# Substitutions in a minibinder against cellular retinoic acid-binding protein 1

The target was cellular retinoic acid-binding protein 1 from Clupeocephala.

Target sequence: MVDAFCGTWKLVDSQNFDEYMKALGVGFATRQVGNVTKPTVVIEQDGDKVVLKTQSTFRNTEVSAKLGEEFDETTPDDRHVKSTFSMEGDTFVQVQKWDGKETKFVREIKDGKLVATVTFEGVQAVRIYEKA

Starting binder sequence: PSPEEENEELEFLLEIIKEESDKMPIEELIKLAVIIMKALGFSEEEIEEVKRRIRRNKKRGAKYAARLIERKRRARQ

Folding the sequences together gives this model.
Amino acid sequence: MVDAFCGTWKLVDSQNFDEYMKALGVGFATRQVGNVTKPTVVIEQDGDKVVLKTQSTFRNTEVSAKLGEEFDETTPDDRHVKSTFSMEGDTFVQVQKWDGKETKFVREIKDGKLVATVTFEGVQAVRIYEKA
Amino acid sequence: PSPEEENEELEFLLEIIKEESDKMPIEELIKLAVIIMKALGFSEEEIEEVKRRIRRNKKRGAKYAARLIERKRRARQ
């Protein structure tokens, strides 16, 4: 159940995110925005749907979907992907698929912090959020 | 984010426009300028003018964009 992930989370640490974005093919300007911003992630439940909002100086996004149900998403770097949310054990997982490619977000709660590990073609970044 | 965090983020990106525009592809410079200008509440007409100037002459367009952004930031203080 995603209850443990619900809340408002502020980015406090980011490791290797520029390399992950480079691997995805993200352009220089968008990478600089990603490198400098400390977004707030809001995770909520609305009935049987999970709502995930990302709030930052330059862009706010919101997606809402049932676990296991594929949904369309336009990413901050302008990829048009098919996304799916799922629970794998105690982790909240998101998979994005586009053009025969795939990137995976594994979210877990460690010591009261939200730890998001993002992976694309063997390149991995870790972003750590604290409860706001 | 706090107003101070927002200002630091905007300053960082503005310094990239000032100091590194020669190293950027023209479309990436335009993208960065547009991102900043939207965050600061510039009109679509102002944004299109900056795009046009950068496409006409990257160096001069970058200077024009930087001056407009600086003026808008100071007016918000």
């Amino acid at each position: 159940m995603v209850d443990a992930f619900c809340g408002t989370w502020k980015l406090v640490d980011s490791q290797n995110f520029d390399e992950y974005m480079k691997a995805l093919g993200v352009g220089f300007a968008t990478r600089q925005v990603g490198n400098v911003t400390k977004p707030t992630v809001v995770i909520e439940q609305d009935g049987d749907k999970v709502v995930l909002k990302t709030q930052s100086t330059f862009r706010n996004t919101e997606v809402s979907a049932k676990l296991g149900e594929e949904f369309d998403e336009t990413t901050p770097d302008d990829r048009h992907v098919k996304s799916t949310f799922s629970m794998e054990g105690d982790t909240f997982v998101q998979v994005q698929k586009w053009d025969g490619k795939e990137t995976k977000f594994v979210r877990e709660i460690k010591d009261g912090k939200l730890v998001a590990t993002v992976t694309f073609e063997g390149v991995q970044a870790v972003r750590i959020y604290e409860k706001a | 984010p706090s107003p101070e965090e927002e200002n630091e983020e905007l300053e960082f990106l503005l310094e990239i426009i000032k100091e590194e525009s020669d190293k950027m592809p023209i479309e990436e410079l335009i993208k960065l300028a547009v991102i900043i200008m939207k965050a600061l509440g510039f009109s679509e007409e102002e944004i299109e003018e900056v795009k046009r100037r950068i496409r006409r002459n990257k160096k001069r367009g970058a200077k024009y964009a930087a001056r407009l952004i600086e003026r808008k930031r100071r007016a918000r203080q």

All structures and outcomes here were computed rather than measured, so real binding may differ.

## Lys31Gly and Leu32Trp

The first variant changed two neighbours in the binder's second helix, Lys31 and Leu32, both of which rested on target Ala29. It came out behind the starting design in the prediction.

Trp32 hydrogen-bonded to target Thr30 and reached Val33 and Phe58, but Gly31 made no lasting contact and the binder's first helix lost some packing. The indole may have crowded the interface, or glycine may have loosened the helix.

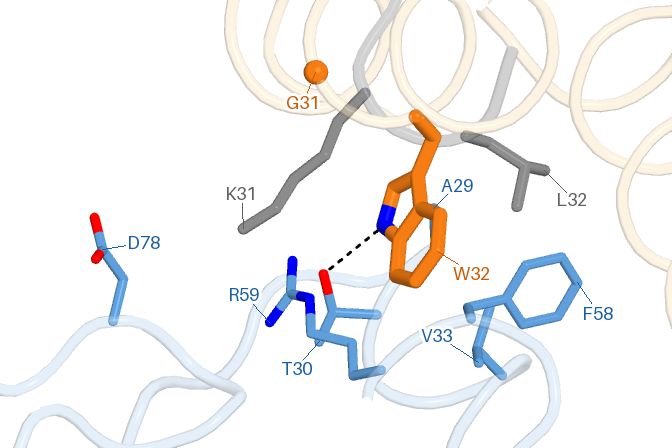
Leu32Trp and Lys31Gly, with old side chains in gray, new ones in orange, and target residues including Ala29, Thr30, Val33 and Phe58 in blue. Here and below, any dashes link polar atoms that lie close in one sampled model; the text goes by what most predictions agree on, which may be fewer bonds.

## Phe12Trp and Glu28His

Binder Phe12, in the first helix, lay against target Val36. Binder Glu28, in the second, touched target Gly27 and hydrogen-bonded to the backbone of Phe28 and Ala29. Replacing both was predicted to be neutral, so the starting sequence remained the working design.

His28 leaned on target Phe28 without those hydrogen bonds, while Trp12 kept Val36 and added Gln32. A gain at one site may have offset a loss at the other.

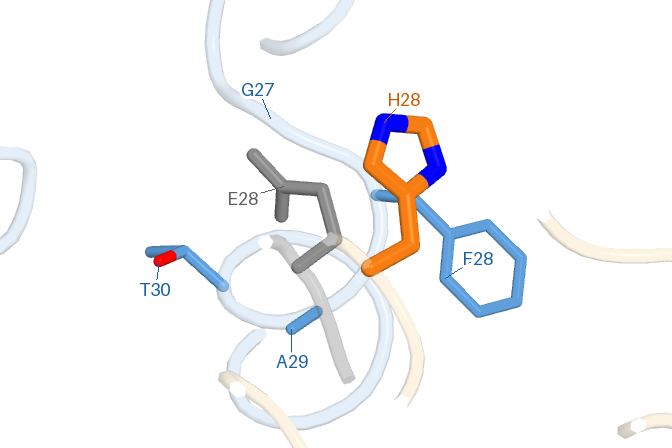
Glu28His beside target Gly27, Phe28, Ala29 and Thr30.

## Glu6Asp

Glu6, early in the binder's first helix, sat against Thr57 in a target loop. Shortening it to aspartate was predicted to be beneficial, and this variant became the working design.

Asp6 kept the contact and added a hydrogen bond to Thr57, although binder Glu9 lost its packing against target Thr37. In this setting, the shorter side chain probably placed the carboxylate better.

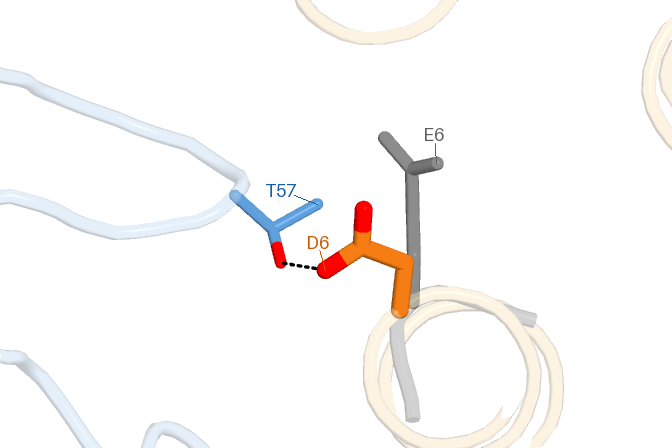
Glu6Asp next to target Thr57.

## Leu13Tyr

Leu13, in the binder's first helix, was nestled among target Gln32, Val33, Val36 and Phe58. With tyrosine there, the design was expected to be a far weaker binder.

The prediction could not place this variant reliably on the target. A likely explanation is that this mostly hydrophobic site had little room for an aromatic ring with a polar tip.

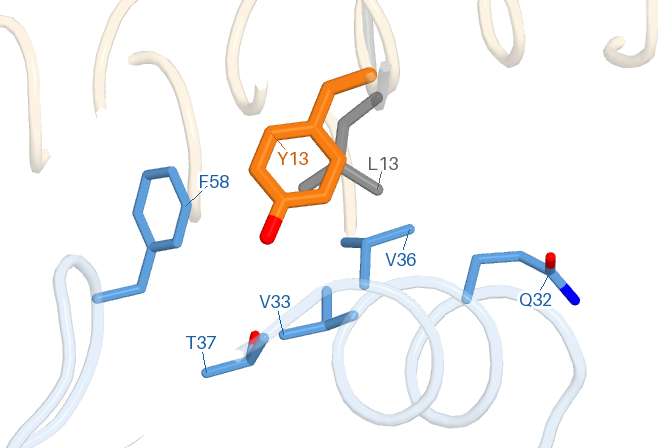
Leu13Tyr with target Gln32, Val33, Val36, Thr37 and Phe58.

## Glu28Tyr and Ile35Glu

Both substitutions fell in the binder's second helix, where Glu28 held the target backbone at Phe28 and Ala29, and Ile35 covered target Val33 and Phe58. The variant came out far behind the working design in the prediction.

No dependable binding arrangement emerged. Removing the carboxylate at position 28 and putting a charge against hydrophobic side chains were both plausible causes.

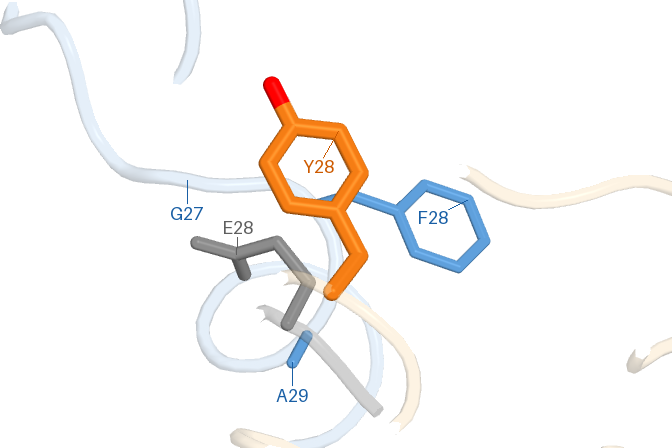
Glu28Tyr near target Gly27, Phe28 and Ala29.

## Glu28Met

This variant changed only binder Glu28, which touched target Gly27 and Phe28 as well as making its backbone hydrogen bonds. Methionine was predicted to be strongly deleterious.

The binder's position became uncertain. Target Phe28 and Ala29 lie at the start of a helix, where exposed backbone NH groups generally welcome a negative charge. Methionine has a similar reach to glutamate but presumably could not fill that role.

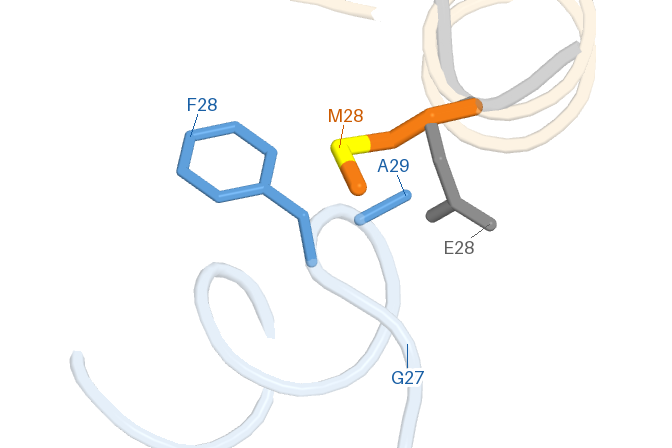
Glu28Met laid onto the earlier design's pose, with target Gly27, Phe28 and Ala29.

## Leu10Thr and Glu28Tyr

Tyrosine again replaced the binder's backbone-binding Glu28, this time alongside a substitution of Leu10, which met target Phe58 from the first helix. By the score, the pair was far inferior.

Again the complex could not be modelled with confidence. Tyr28 was the common suspect, but it was never tried alone, and threonine could also have cost hydrophobic contact and helix stability.

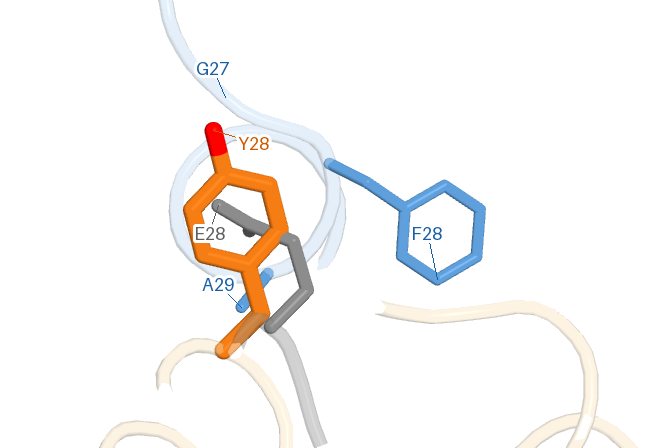
Glu28Tyr alongside target Gly27, Phe28 and Ala29.

## Glu9Ala and Glu11Lys

In the binder's first helix, Glu9 touched target Val36 and Phe58 and hydrogen-bonded to Thr57 and the backbone of Lys38. Binder Glu11 had no consistent partner on the target. The variant came out about level in the prediction and was not kept.

Ala9 retained the packing without the hydrogen bonds, and Lys11 stayed off the target. Those bonds were perhaps dispensable here, unless Lys11 compensated indirectly.

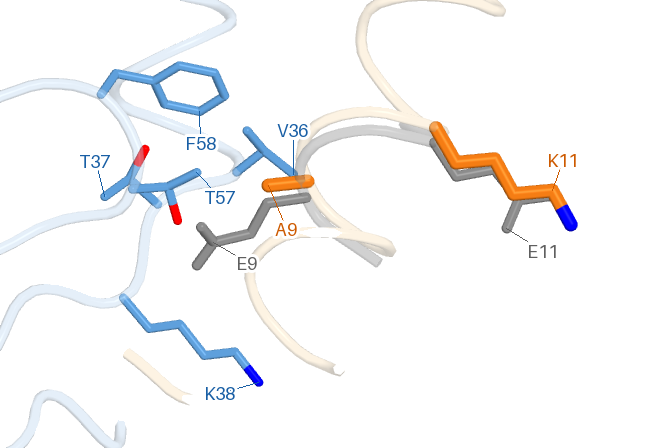
Glu9Ala and Glu11Lys with target Val36, Thr37, Lys38, Thr57 and Phe58.

## Pro1Gln and Glu28Thr

The binder's N-terminal Pro1 only grazed target Lys10, whereas its Glu28 was bonded to the start of the target helix. A much weaker binder was expected from changing the two.

Gln1 was as peripheral as the proline. Thr28 touched target Phe28 but made neither backbone hydrogen bond, and binder Asp6 lost its packing against target Thr57. The short, uncharged threonine seemed the likelier cause.

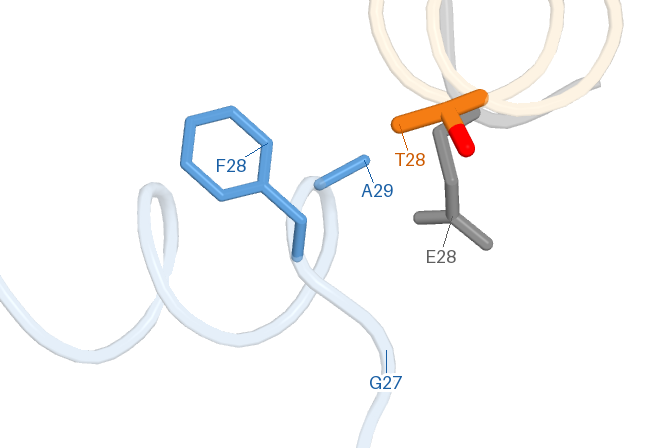
Glu28Thr beside target Gly27, Phe28 and Ala29.

## Ala39Arg and Lys59Arg

Ala39, in the binder's second helix, touched target Phe58, while Lys59, in its fourth helix, made no regular contact with the target. This variant came out ahead in the prediction, and both substitutions were carried forward.

Arg39 hydrogen-bonded to target Thr57, and Arg59 remained uninvolved. Binder Asp6 gave up its own bond to Thr57, binder Glu9 shifted its packing from Phe58 to Thr57, and binder Leu10 left Phe58. Arginine's reach to the target loop probably explained the gain, though neither substitution was tested separately.

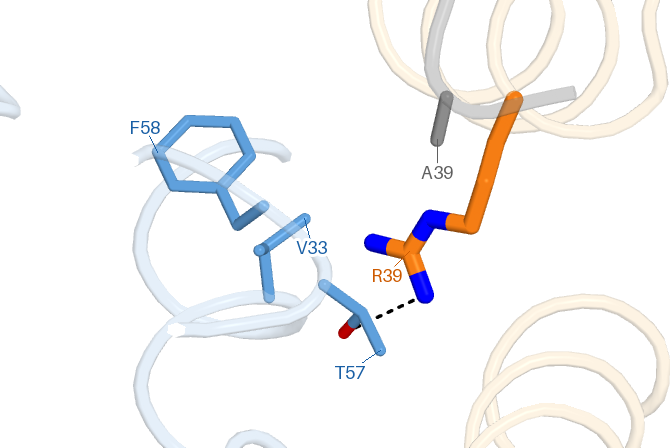
Ala39Arg with target Val33, Thr57 and Phe58.

## Arg39Leu

Leucine then replaced binder Arg39, the new hydrogen-bond partner of target Thr57. The substitution was predicted to be highly deleterious, so arginine stayed.

Leu39 lay against target Thr57 and Phe58 without the hydrogen bond, and binder Pro1 and Glu9 lost their packing with Thr57. This suggested that hydrophobic bulk could not stand in for arginine's polar end.

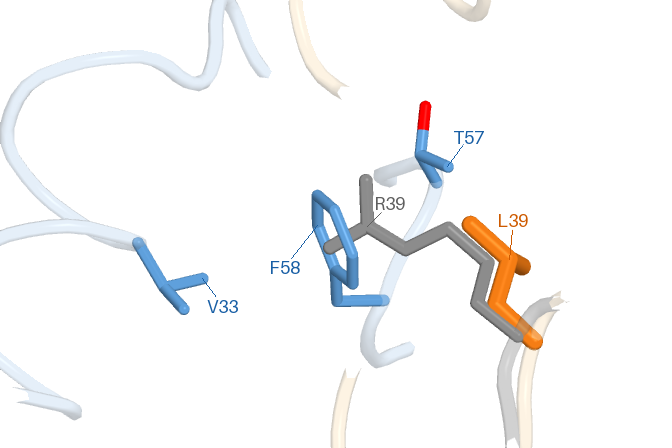
Arg39Leu with target Val33, Thr57 and Phe58.

## Asp6Glu and Phe12Lys

In the binder's first helix, Asp6, which touched target Thr57, returned to glutamate, and Phe12, on target Val36, became lysine. The result was superior by the score and became the working design.

Both new residues kept those partners. Binder Leu10 and Leu13 gained contact with target Phe58, as did binder Glu9 with target Thr37, while some packing at target Ser56 and Thr57 was lost. Lysine may have suited this position by covering Val36 with its aliphatic stem and leaving its charge in water, but its share of the gain was not isolated.

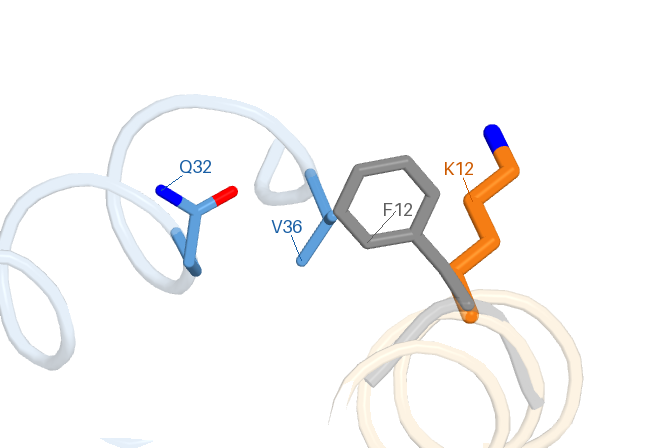
Phe12Lys near target Gln32 and Val36.

## Lys12Thr and Glu28Asp

Two binder side chains were shortened: Lys12, on target Val36, and Glu28, at the backbone of target Phe28 and Ala29. The variant was expected to be a weaker binder than the working design.

Thr12 still met Val36. Asp28 touched Phe28 but lost Gly27 and the backbone hydrogen bonds, which suggested that the charge needed glutamate's length to be useful. Threonine's low helix propensity may also have contributed.

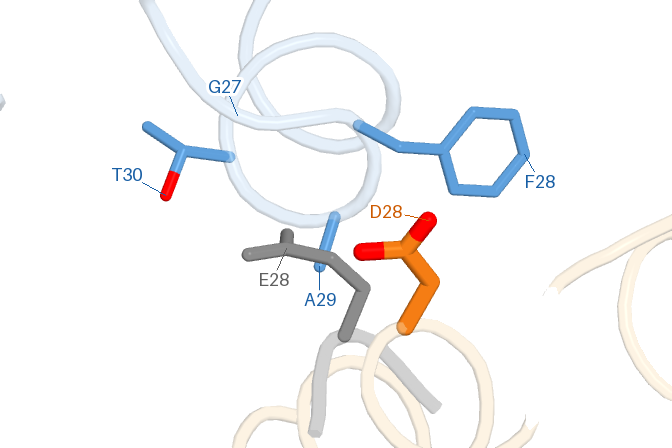
Glu28Asp beside target Gly27, Phe28, Ala29 and Thr30.

## Glu9Ala and Glu20Lys

Binder Glu9 now rested on target Val36 and Thr37 and hydrogen-bonded to Thr57 and the Lys38 backbone. Glu20, further along the same binder helix, just brushed target Phe28. Changing both left the variant far behind in the prediction.

Ala9 and Lys20 made only glancing contacts, and binder Arg39 lost its packing against target Thr57. Since Glu9Ala had been tolerated earlier, either Lys20 was costly or Glu9 mattered more in this background. The contacts did not settle which.

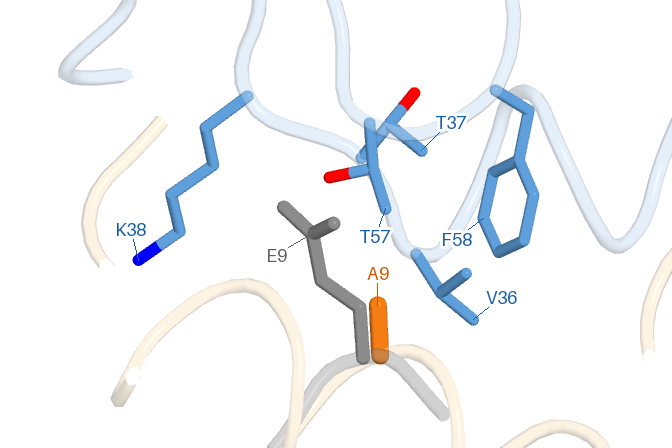
Glu9Ala with target Val36, Thr37, Lys38, Thr57 and Phe58.

## Leu10Asp and Leu13Tyr

These two leucines in the binder's first helix shared target Phe58, and Leu13 also contacted Gln32, Val33 and Val36. Their joint replacement was predicted to be severely deleterious.

The binder shifted on the target, leaving Asp10 without a stable contact and Tyr13 with only Val33. Binder Glu8 formed a salt bridge with target Lys38, but packing at target Thr57 and Thr37 was lost. As with Leu13Tyr alone, the hydrophobic patch appeared to prefer leucine, and a charge near Phe58 may have added to the mismatch.

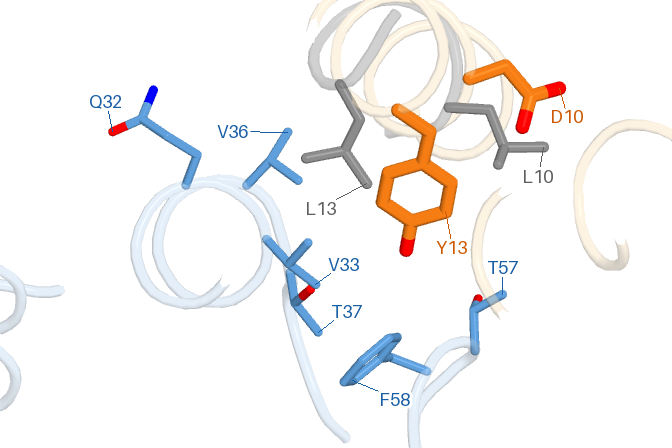
Leu13Tyr and Leu10Asp with target residues including Gln32, Val33, Val36 and Phe58.

## Lys31Ile and Ile35Val

In the binder's second helix, Lys31 rested on target Ala29, and Ile35 on target Val33 and Phe58. The pair of substitutions was predicted to be roughly neutral, and the working design stood.

Ile31 kept Ala29, while the smaller Val35 kept Phe58 but no longer reached Val33. Both sites seemed to accept other aliphatic side chains, although opposing effects could have cancelled.

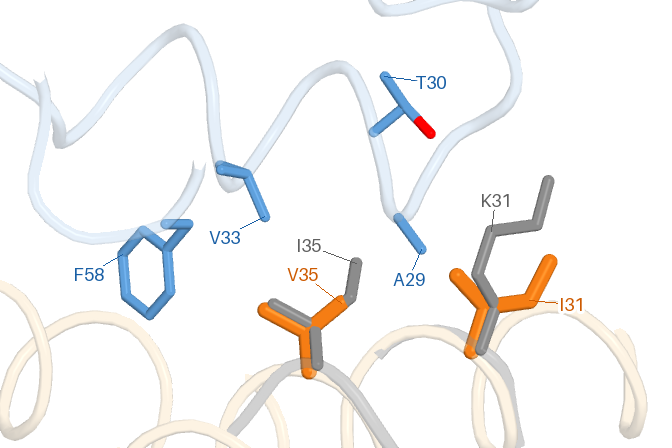
Ile35Val and Lys31Ile with target Ala29, Thr30, Val33 and Phe58.

## The final design and what the target favored

The best design overall was the one reached with Asp6Glu and Phe12Lys. With position 6 back at glutamate, it differed from the start by Phe12Lys, Ala39Arg and Lys59Arg. It was expected to be a far stronger binder than the start, and its interface was modelled with confidence.

Final binder sequence: PSPEEENEELEKLLEIIKEESDKMPIEELIKLAVIIMKRLGFSEEEIEEVKRRIRRNKRRGAKYAARLIERKRRARQ

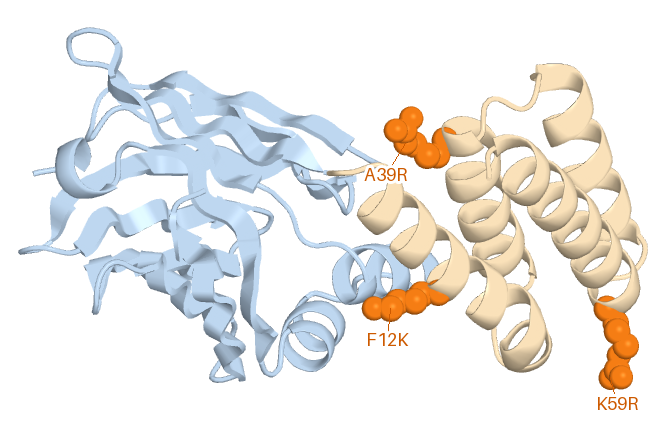
The whole final complex, with the target in pale blue, the binder in pale orange and side chains that differ from the start as orange spheres.

The predictions favored aliphatic side chains over the target's Val33, Val36 and Phe58 patch, with binder Leu13 at the center and Leu10 and Ile35 beside it. Binder Ile16 and Met24 covered target Phe28, and binder Glu5 formed a salt bridge with target Lys10, though none of these was varied. Binder Lys31 and Leu32 rested on target Ala29, and position 12 needed no aromatic ring to cover Val36.

Around that patch, the predictions favored long polar side chains: binder Glu28 for the backbone at the start of the target helix, and binder Arg39 for target Thr57. Binder Glu9, which bonded to target Thr57 and the Lys38 backbone, looked safer to keep, although the evidence was mixed.

The clearest things to avoid in the binder were tyrosine at 13, leucine at 39 and methionine at 28. Every other replacement of Glu28 also came in a variant that fell behind, except histidine paired with Trp12. Polar or acidic residues at 10 and 35, and Gly31 with Trp32, looked unfavorable too, but were seen only in paired substitutions.